The site posed the problem of covering an extended hydrophobic surface, rich in leucine and isoleucine, while accommodating the charged side chains along its edges. The target was 65-kDa microtubule-associated protein 2 from Zea mays, possibly a single domain of it, and the binder was a 70-residue, three-helix miniprotein. All structures and effects on binding were estimates from a structure prediction model, and none was measured.

Target sequence: MAMLLFNRFILEKLGGTLMEQLAKIEPMLEDLRRRRDERVNEFKAIQSNIVRLQAENSGAIDQGDPAAPVVDENDLSLKRLGELKEHLNDLQTEKNGRLQKIDIQTNSIHEMCNIMSIDLKMALKDAHPSYAELGGSKPMSISNNSLDRLSEKVHALNHEKKQRLRKVA

Starting binder: PSPEQRLESAFSEIIEIFKPEDDDDDDDDEDNEFLSDLRSVMRKQRELRAKGYSADEAARIVAAEFRRNA

Structure prediction before any mutation:
């Protein structure tokens, strides 16, 4: 508990009576309880986000609710918290990269569908239904399977574009 | 609960909250010194109670000793 700063002066400034000592010690105990609870809640929040991002990146969102994270109250160290924060940051960076790839590939599909007069919603739905819903109730899938299907759709549209250009020529 | 029981319970809970982490070199030596002092206060107050001092007398005597040694 290195972050729990104590004023050692509280023992030196204890009053002479029990009630005077209680008046100084009980507020300190209440502050310690609050700070410990805050640290536990911080661990819970970070671990919950890690589980959620792992499910999003793997495509396991539809497997039901994830298990509630369990916090080991015997290991609330700053080192452990820093390790969890770094893991969370790595997962968020991966998600952002996946979203950027989806944006690039859906823009390419949009452009090719416009050129060839192909239905954009149907082309996006072939990769995954979440890509065809503007302002939909569900977030876009960022799983490897969905990304692979987007890439396959881009390649299929490029192939069709090439075939149409040869037919004109 | 009596004021004496409340005080001992509070000291015990503070000691439990500060339980040292295993193999962590980031522990503050001042925290360990604080816990040692807190245990000493509890022990000395109990000793005075066993000798027949009232709870208030024991608390006053131990507090005065810590002020002298500050």
């Amino acid at each position: 508990m290195a972050m729990l700063l104590f004023n050692r002066f509280i023992l030196e400034k204890l009053g002479g009576t029990l009630m005077e000592q209680l008046a100084k010690i009980e507020p300190m105990l209440e502050d310690l309880r609050r700070r410990r609870d805050e640290r536990v809640n911080e661990f819970k929040a970070i671990q919950s986000n890690i589980v959620r991002l792992q499910a999003e990146n793997s495509g396991a969102i539809d497997q039901g609710d994830p298990a509630a994270p369990v916090v080991d109250e015997n290991d609330l160290s700053l080192k452990r918290l820093g390790e969890l924060k770094e893991h969370l940051n790595d997962l968020q960076t991966e998600k952002n990269g996946r979203l950027q790839k989806i944006d690039i590939q859906t823009n390419s599909i949009h452009e090719m569908c416009n050129i060839m007069s192909i239905d954009l919603k149907m082309a996006l739905k072939d990769a995954h239904p979440s890509y065809a819903e503007l302002g939909g109730s569900k977030p876009m899938s960022i799983s490897n399977n969905s990304l692979d299907r987007l890439s396959e759709k881009v390649h299929a549209l490029n192939h069709e574009k090439k075939q149409r250009l040869r037919k004109v020529a | 609960p009596s004021p004496e029981q409340r005080l001992e319970s509070a000291f015990s809970e503070i000691i439990e909250i500060f339980k040292p982490e295993d193999d962590d070199d980031d522990d503050d030596d001042e925290d360990n010194e604080f816990l040692s002092d807190l245990r000493s206060v509890m022990r000395k107050q109990r000793e005075l109670r066993a000798k027949g001092y009232s709870a208030d007398e024991a608390a006053r005597i131990v507090a005065a000793e810590f002020r002298r040694n500050a």

Each mutant of the binder was compared with the reference, the best design up to that point, which was initially the starting binder.

The mutation p.Arg67Lys replaced a helix 3 residue that only grazed target Glu12. Predicted binding was essentially unchanged, and the reference was retained. Lysine kept both the positive charge and the marginal contact, which probably made the two interchangeable here.

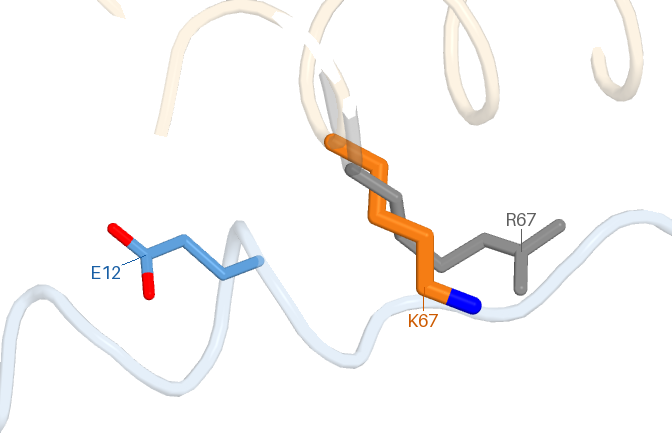
Close-up of p.Arg67Lys near target Glu12, with the old side chain in gray, the new one in orange and target residues in blue. Each close-up shows one of several predicted models, with close polar atoms joined by dashes; the text goes by what most predictions agree on, which may be fewer bonds.

In p.Ile17Thr/p.Glu21Lys/p.Phe34Ala/p.Ala70Gly, the original residues had contacted, respectively, target Leu32, Ser77, Phe6 with Leu11, and, faintly, Glu12. The mutant underperformed in silico. Thr17 still met target Leu32, but Ala34 scarcely reached the surface, and binder Ile14 lost its packing on target Leu29 and Leu32. Reduced hydrophobic coverage was a plausible cause.

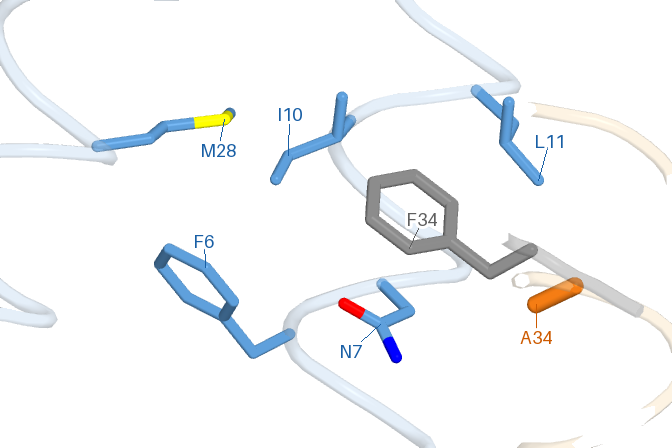
Close-up of p.Phe34Ala with target Phe6, Asn7, Ile10, Leu11 and Met28.

The mutation p.Leu7Gly removed a helix 1 side chain that lay against target Gln21, Leu22 and Ile25. Predicted binding was far weaker, and no reliable pose emerged. Glycine presumably left this patch uncovered and may also have destabilized the helix.

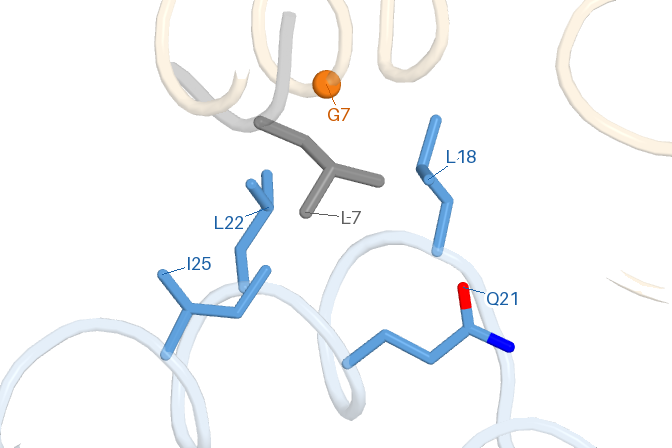
Close-up of p.Leu7Gly with target Leu18, Gln21, Leu22 and Ile25.

The mutant p.Arg6Ile/p.Glu13Arg/p.Phe18Leu/p.Asp56Glu altered the salt-bridge partners of target Glu26 and Arg33, a ring resting on target Met1, Phe6 and Leu32, and a hydrogen bond to the backbone of target Leu18. Predicted affinity was much lower, and the binder could not be placed with confidence. Losing both ion pairs and setting a positive charge opposite target Arg33 may have contributed, although the mutations were not separated.

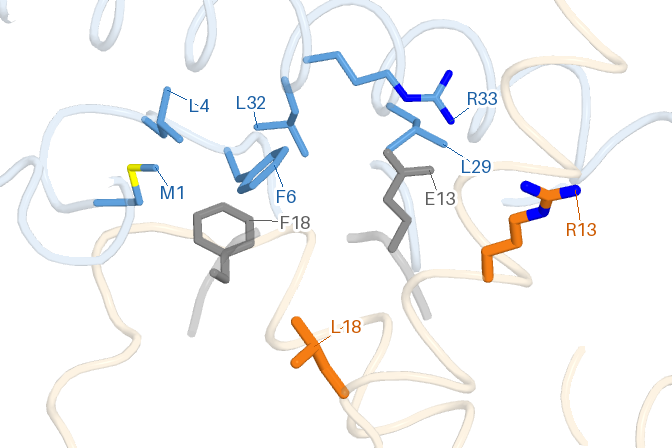
Close-up of p.Phe18Leu and p.Glu13Arg, laid onto the reference pose, with target Met1, Leu4, Phe6, Leu29, Leu32 and Arg33.

Before p.Pro3Asn/p.Arg6Tyr/p.Ile14Ala/p.Asp24Tyr, binder Pro3 covered target Leu18 and Met19, Arg6 engaged target Leu22 and Glu26, and Ile14 covered target Leu29 and Leu32; Asp24 had no stable partner. Predicted binding was greatly reduced, leaving no dependable pose. Helix 1 had probably given up too much nonpolar surface along with its salt bridge to target Glu26.

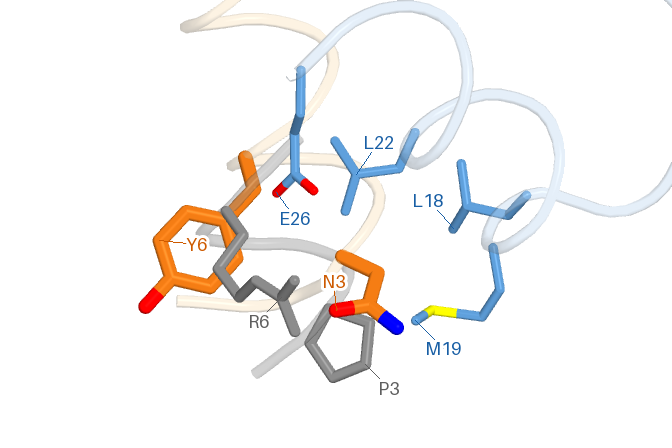
Close-up of p.Pro3Asn and p.Arg6Tyr with target Leu18, Met19, Leu22 and Glu26.

In p.Pro20Ala/p.Glu21Phe/p.Asp29Gly/p.Arg60Ile, binder Glu21 had touched target Ser77 and Arg60 had met target Gly16 and Thr17, whereas Pro20 and Asp29 had no lasting contacts. The mutant outperformed the reference in silico and replaced it, adopting a different pose. Phe21 lay against target Arg35, Arg36, Arg39 and Leu76, and Ala20 formed a backbone hydrogen bond with target Leu76, while Gly29 and Ile60 made no steady contact. Arginine offers flat and aliphatic surfaces that suit an aromatic ring, and alanine has the amide hydrogen that proline lacks, so either mutation could have helped.

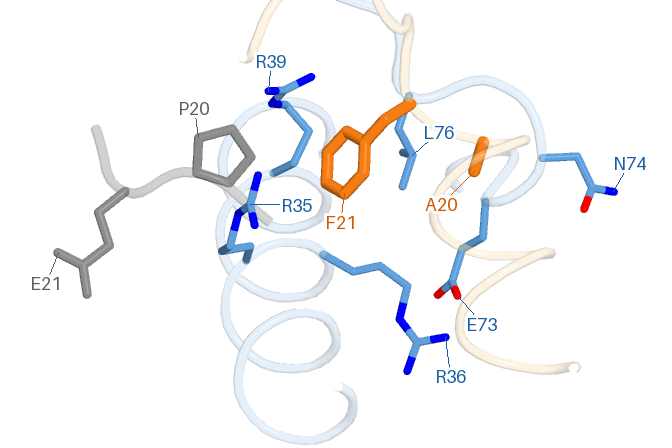
Close-up of p.Glu21Phe and p.Pro20Ala, with the old binder laid onto the new pose, showing target Arg35, Arg36, Arg39, Glu73, Asn74 and Leu76.

The mutation p.Asp31Ala removed a salt bridge between helix 2 and target Arg35. Predicted binding was improved, and this mutant became the reference. Ala31 merely brushed target Leu4, but the pose shifted: binder Phe11 gained target Ile25, Phe34 gained target Leu11, and Asp37 paired with target Arg8, while some other packing was lost. The original ion pair may have held the binder in a less favorable position.

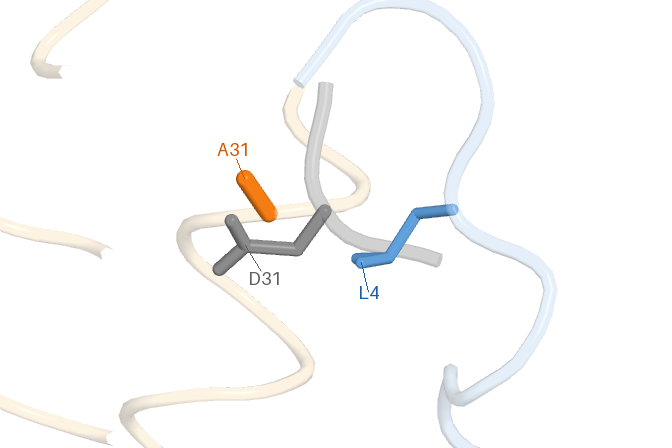
Close-up of p.Asp31Ala near target Leu4, with the old binder laid onto the new pose.

The mutant p.Glu4Asp/p.Glu13Asp/p.Ala55Glu/p.Ile60Ala changed two residues near target Leu18 (Glu4 and Ala55), the glutamate bridging target Arg33 and Arg36, and an isoleucine now resting on target Gly16 and Thr17. Predicted affinity was lower. In a shifted pose, the shorter Asp13 lost target Arg36, Glu55 and Ala60 disengaged, and binder Asp56 and Ala59 lost target Leu18. Loosening of helix 3 was one likely cause.

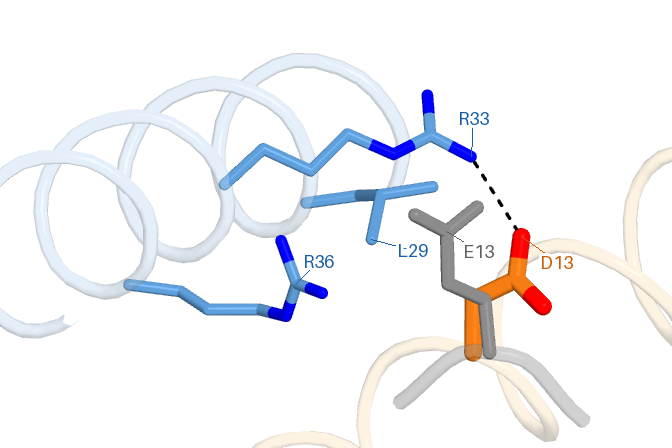
Close-up of p.Glu13Asp with target Leu29, Arg33 and Arg36.

For p.Leu7Ile/p.Phe21His/p.Asp23Glu/p.Ala70Leu, the original side chains had mainly contacted, in order, the target's Ile25 patch, arginine cluster, Leu78 and Glu12. No appreciable change in binding was predicted, so the reference stood. Ile7 and Leu70 preserved their predecessors' contacts, His21 met target Met3, Arg36 and Leu76, and Glu23 only skimmed target Ser77. These mostly conservative replacements apparently kept enough of the packing.

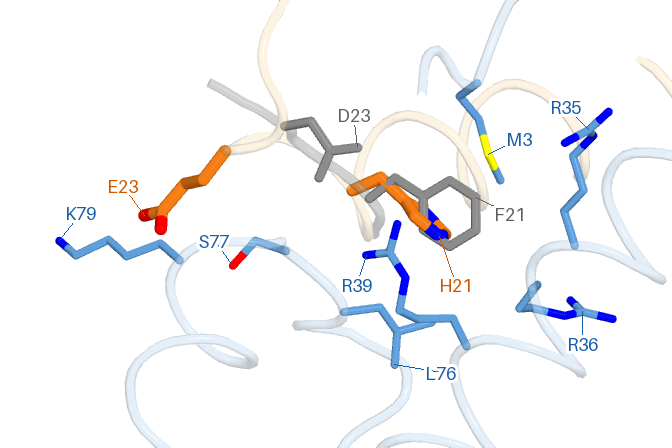
Close-up of p.Phe21His and p.Asp23Glu with target Met3, Arg35, Arg36, Arg39, Leu76, Ser77 and Lys79.

In p.Leu7Lys/p.Glu16Ser/p.Phe18Val/p.Asp22Met, binder Leu7 had covered target Gln21, Leu22 and Ile25, and Phe18 had covered target Leu4 and Leu32; the two acids had no steady partners. Predicted binding was stronger, and all four mutations were carried forward. Lys7 hydrogen-bonded to target Gln21 while still lying on Ile25, as its long chain and polar tip allowed, and Val18 met target Phe6. Binder Ala20 and Asp23 gained hydrogen bonds to target Ser77, and Asp25 paired with target Lys79. These polar contacts may have explained the gain, which could not be assigned to one mutation.

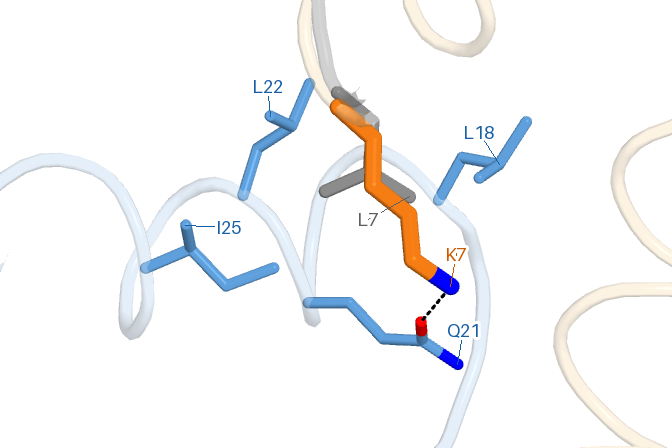
Close-up of p.Leu7Lys with target Leu18, Gln21, Leu22 and Ile25.

The mutant p.Pro3Ile/p.Glu30Asp/p.Ile60Val/p.Arg67Thr involved residues that contacted, respectively, target Leu18 with Met19, Arg8, Gly16, and Glu12 with Leu14. Predicted affinity stayed about level, and the reference was kept. Ile3 and Asp30 reproduced the earlier contacts, and Thr67 bonded to the backbone of target Glu12, perhaps compensating for some lost packing elsewhere.

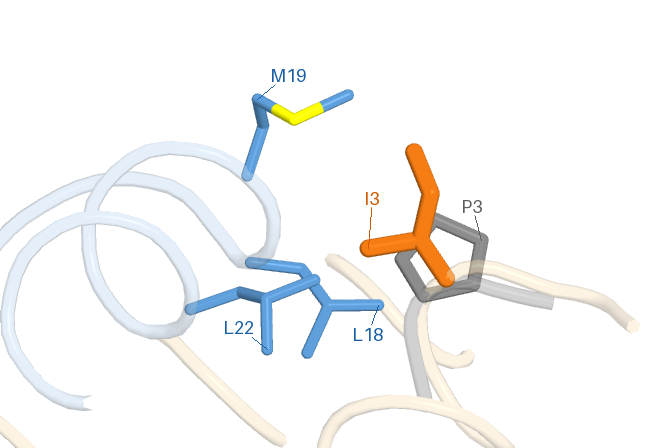
Close-up of p.Pro3Ile with target Leu18, Met19 and Leu22.

The mutation p.Ala59Arg enlarged a helix 3 residue that sat on target Leu18 and hydrogen-bonded through its backbone to target Gln21. Predicted binding was reduced. Arg59 reached target Gly16, Thr17 and Gln21 but lost both original interactions, and binder Phe34 and Leu38 came away from target Leu11. The bulky side chain probably prevented a close approach.

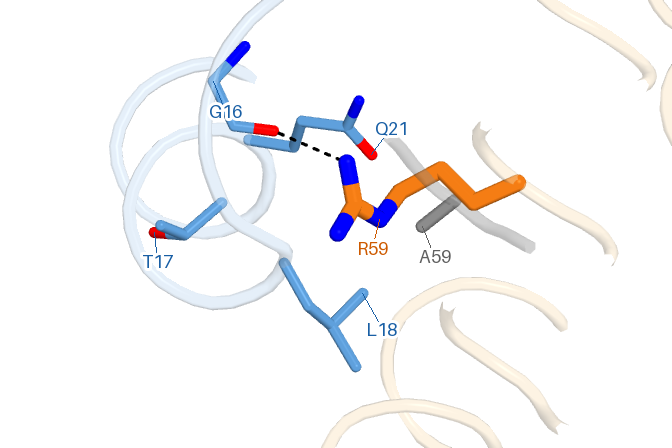
Close-up of p.Ala59Arg with target Gly16, Thr17, Leu18 and Gln21.

Of the residues replaced in p.Pro3Leu/p.Gln5Glu/p.Asp25Gly/p.Gly29Glu, only Pro3, on target Leu18 and Met19, and Asp25, paired with target Lys79, had steady contacts. The mutant roughly matched the reference in silico and was not adopted. Leu3 additionally reached target Leu22, while Gly25 lost the salt bridge. Either these effects offset each other or neither mattered much.

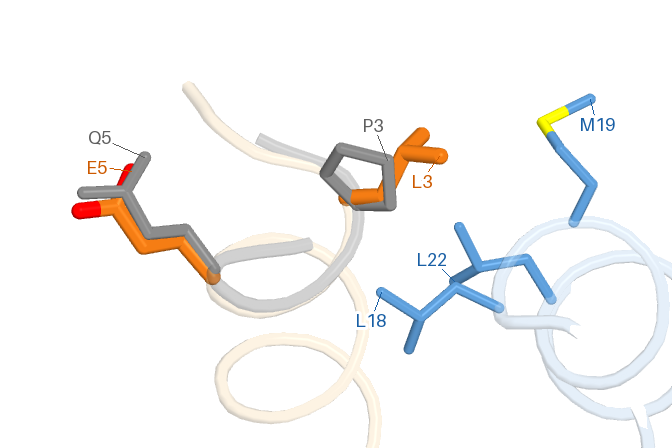
Close-up of p.Pro3Leu and p.Gln5Glu with target Leu18, Met19 and Leu22.

Before p.Ile17Lys/p.Phe21Glu/p.Asp28Ser/p.Phe34Tyr, binder Ile17 lay on target Leu32, Arg33 and Arg36, Phe21 on the arginine cluster, and Phe34 on target Phe6, Arg8, Leu11 and Met28; Asp28 was unengaged. Predicted affinity was far lower, with no trustworthy pose. Three nonpolar contacts had become charged or more polar at once, and any attraction between Glu21 and the target arginines seemed insufficient to compensate.

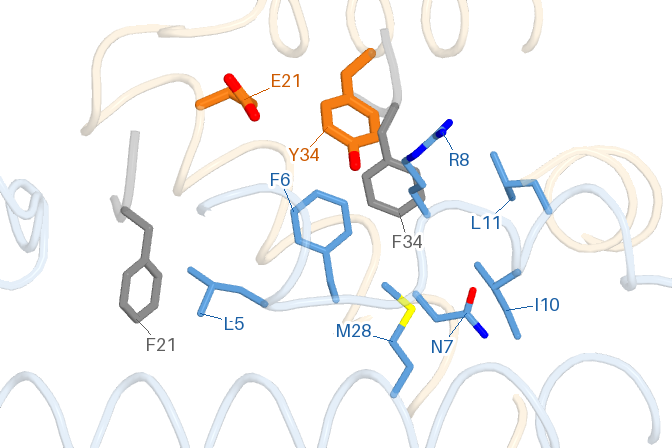
Close-up of p.Phe21Glu and p.Phe34Tyr, laid onto the reference pose, with target Leu5, Phe6, Asn7, Arg8, Ile10, Leu11 and Met28.

The mutant p.Ile17Glu/p.Asp23Gln/p.Asp37Glu/p.Ala55Leu replaced the same isoleucine, an aspartate hydrogen-bonded to target Ser77 and Lys79, and two residues that grazed target Leu11 and Leu18. It underperformed by a wide margin in silico and could not be positioned reliably. Burying a charge against target Leu32 may have been costly despite the neighboring arginines, although the other mutations could have contributed.

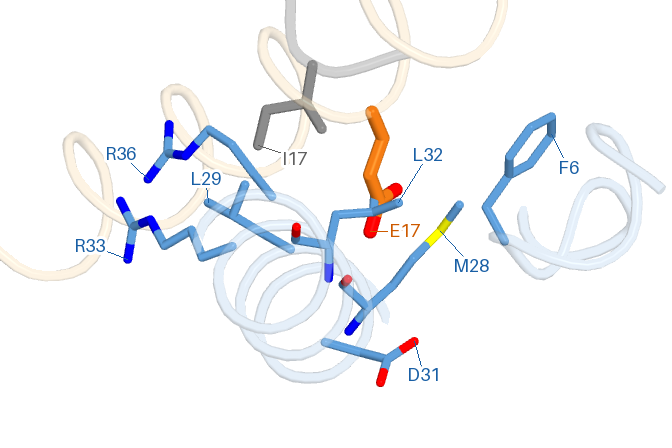
Close-up of p.Ile17Glu, laid onto the reference pose, with target Phe6, Met28, Leu29, Asp31, Leu32, Arg33 and Arg36.

In p.Lys7His/p.Phe21Tyr/p.Asp37Ser/p.Ala63Gly, the original residues had contacted, in order, target Gln21 with Ile25, the arginine cluster, Leu11 (faintly) and Leu14. Predicted binding was weaker. His7 kept the hydrogen bond but traded target Ile25 for Leu18 and Leu22, Tyr21 bonded to the backbone of target Arg35 but lost Arg36, and Gly63 hardly reached target Leu14. Several small packing losses may have added up.

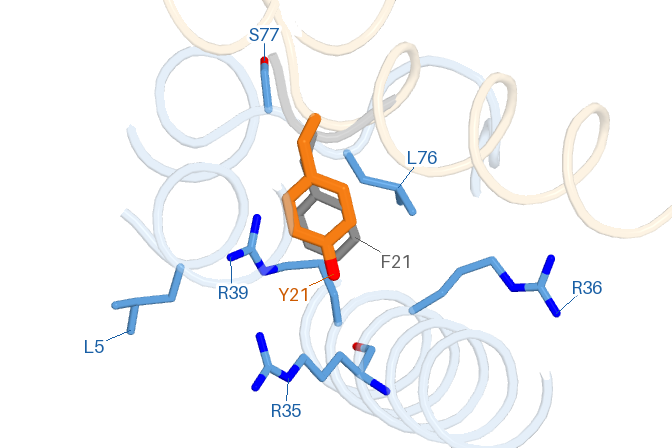
Close-up of p.Phe21Tyr with target Leu5, Arg35, Arg36, Arg39, Leu76 and Ser77.

The best design was therefore p.Leu7Lys/p.Glu16Ser/p.Phe18Val/p.Pro20Ala/p.Glu21Phe/p.Asp22Met/p.Asp29Gly/p.Asp31Ala/p.Arg60Ile. It far outperformed the starting binder in silico, and its interface was modelled with confidence.

Final binder: PSPEQRKESAFSEIISIVKAFMDDDDDDGEANEFLSDLRSVMRKQRELRAKGYSADEAAIIVAAEFRRNA

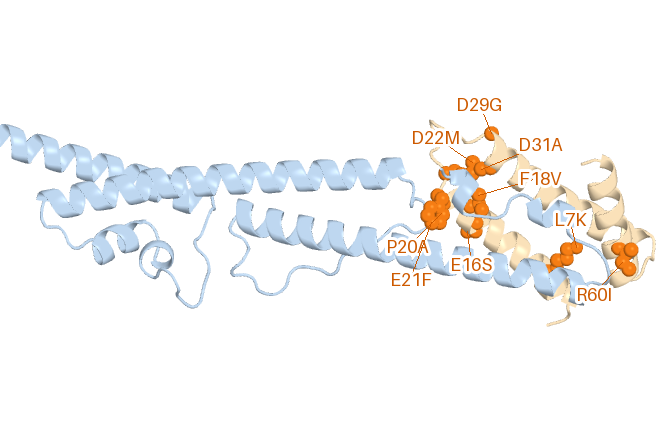
The whole final complex, with the target in pale blue, the binder in pale orange and side chains that differ from the start as orange spheres.

Overall, the predictions favored a helix 1 that laid nonpolar residues (Pro3, Phe11, Ile14 and Ile17) along the target surface from Leu18 to Leu32, flanked by binder Arg6 opposite target Glu26 and binder Glu13 opposite target Arg33 and Arg36. Binder position 7 suited a substantial side chain such as leucine, isoleucine or lysine. The favored design also set Phe21 against the target arginines, bonded Ala20 and Asp23 to the target segment from Leu76 to Lys79, covered target Phe6 and Leu11 with Phe34, and kept a small Ala59 against target Leu18.

Single mutations indicated that glycine at binder position 7, arginine at 59 and aspartate at 31 were best avoided. Combined mutations argued less directly against polar or charged residues at position 17 and against replacing Arg6, Glu13 or Phe34. The predictions were more permissive at position 3, which accepted other nonpolar side chains, and at positions 67 and 70.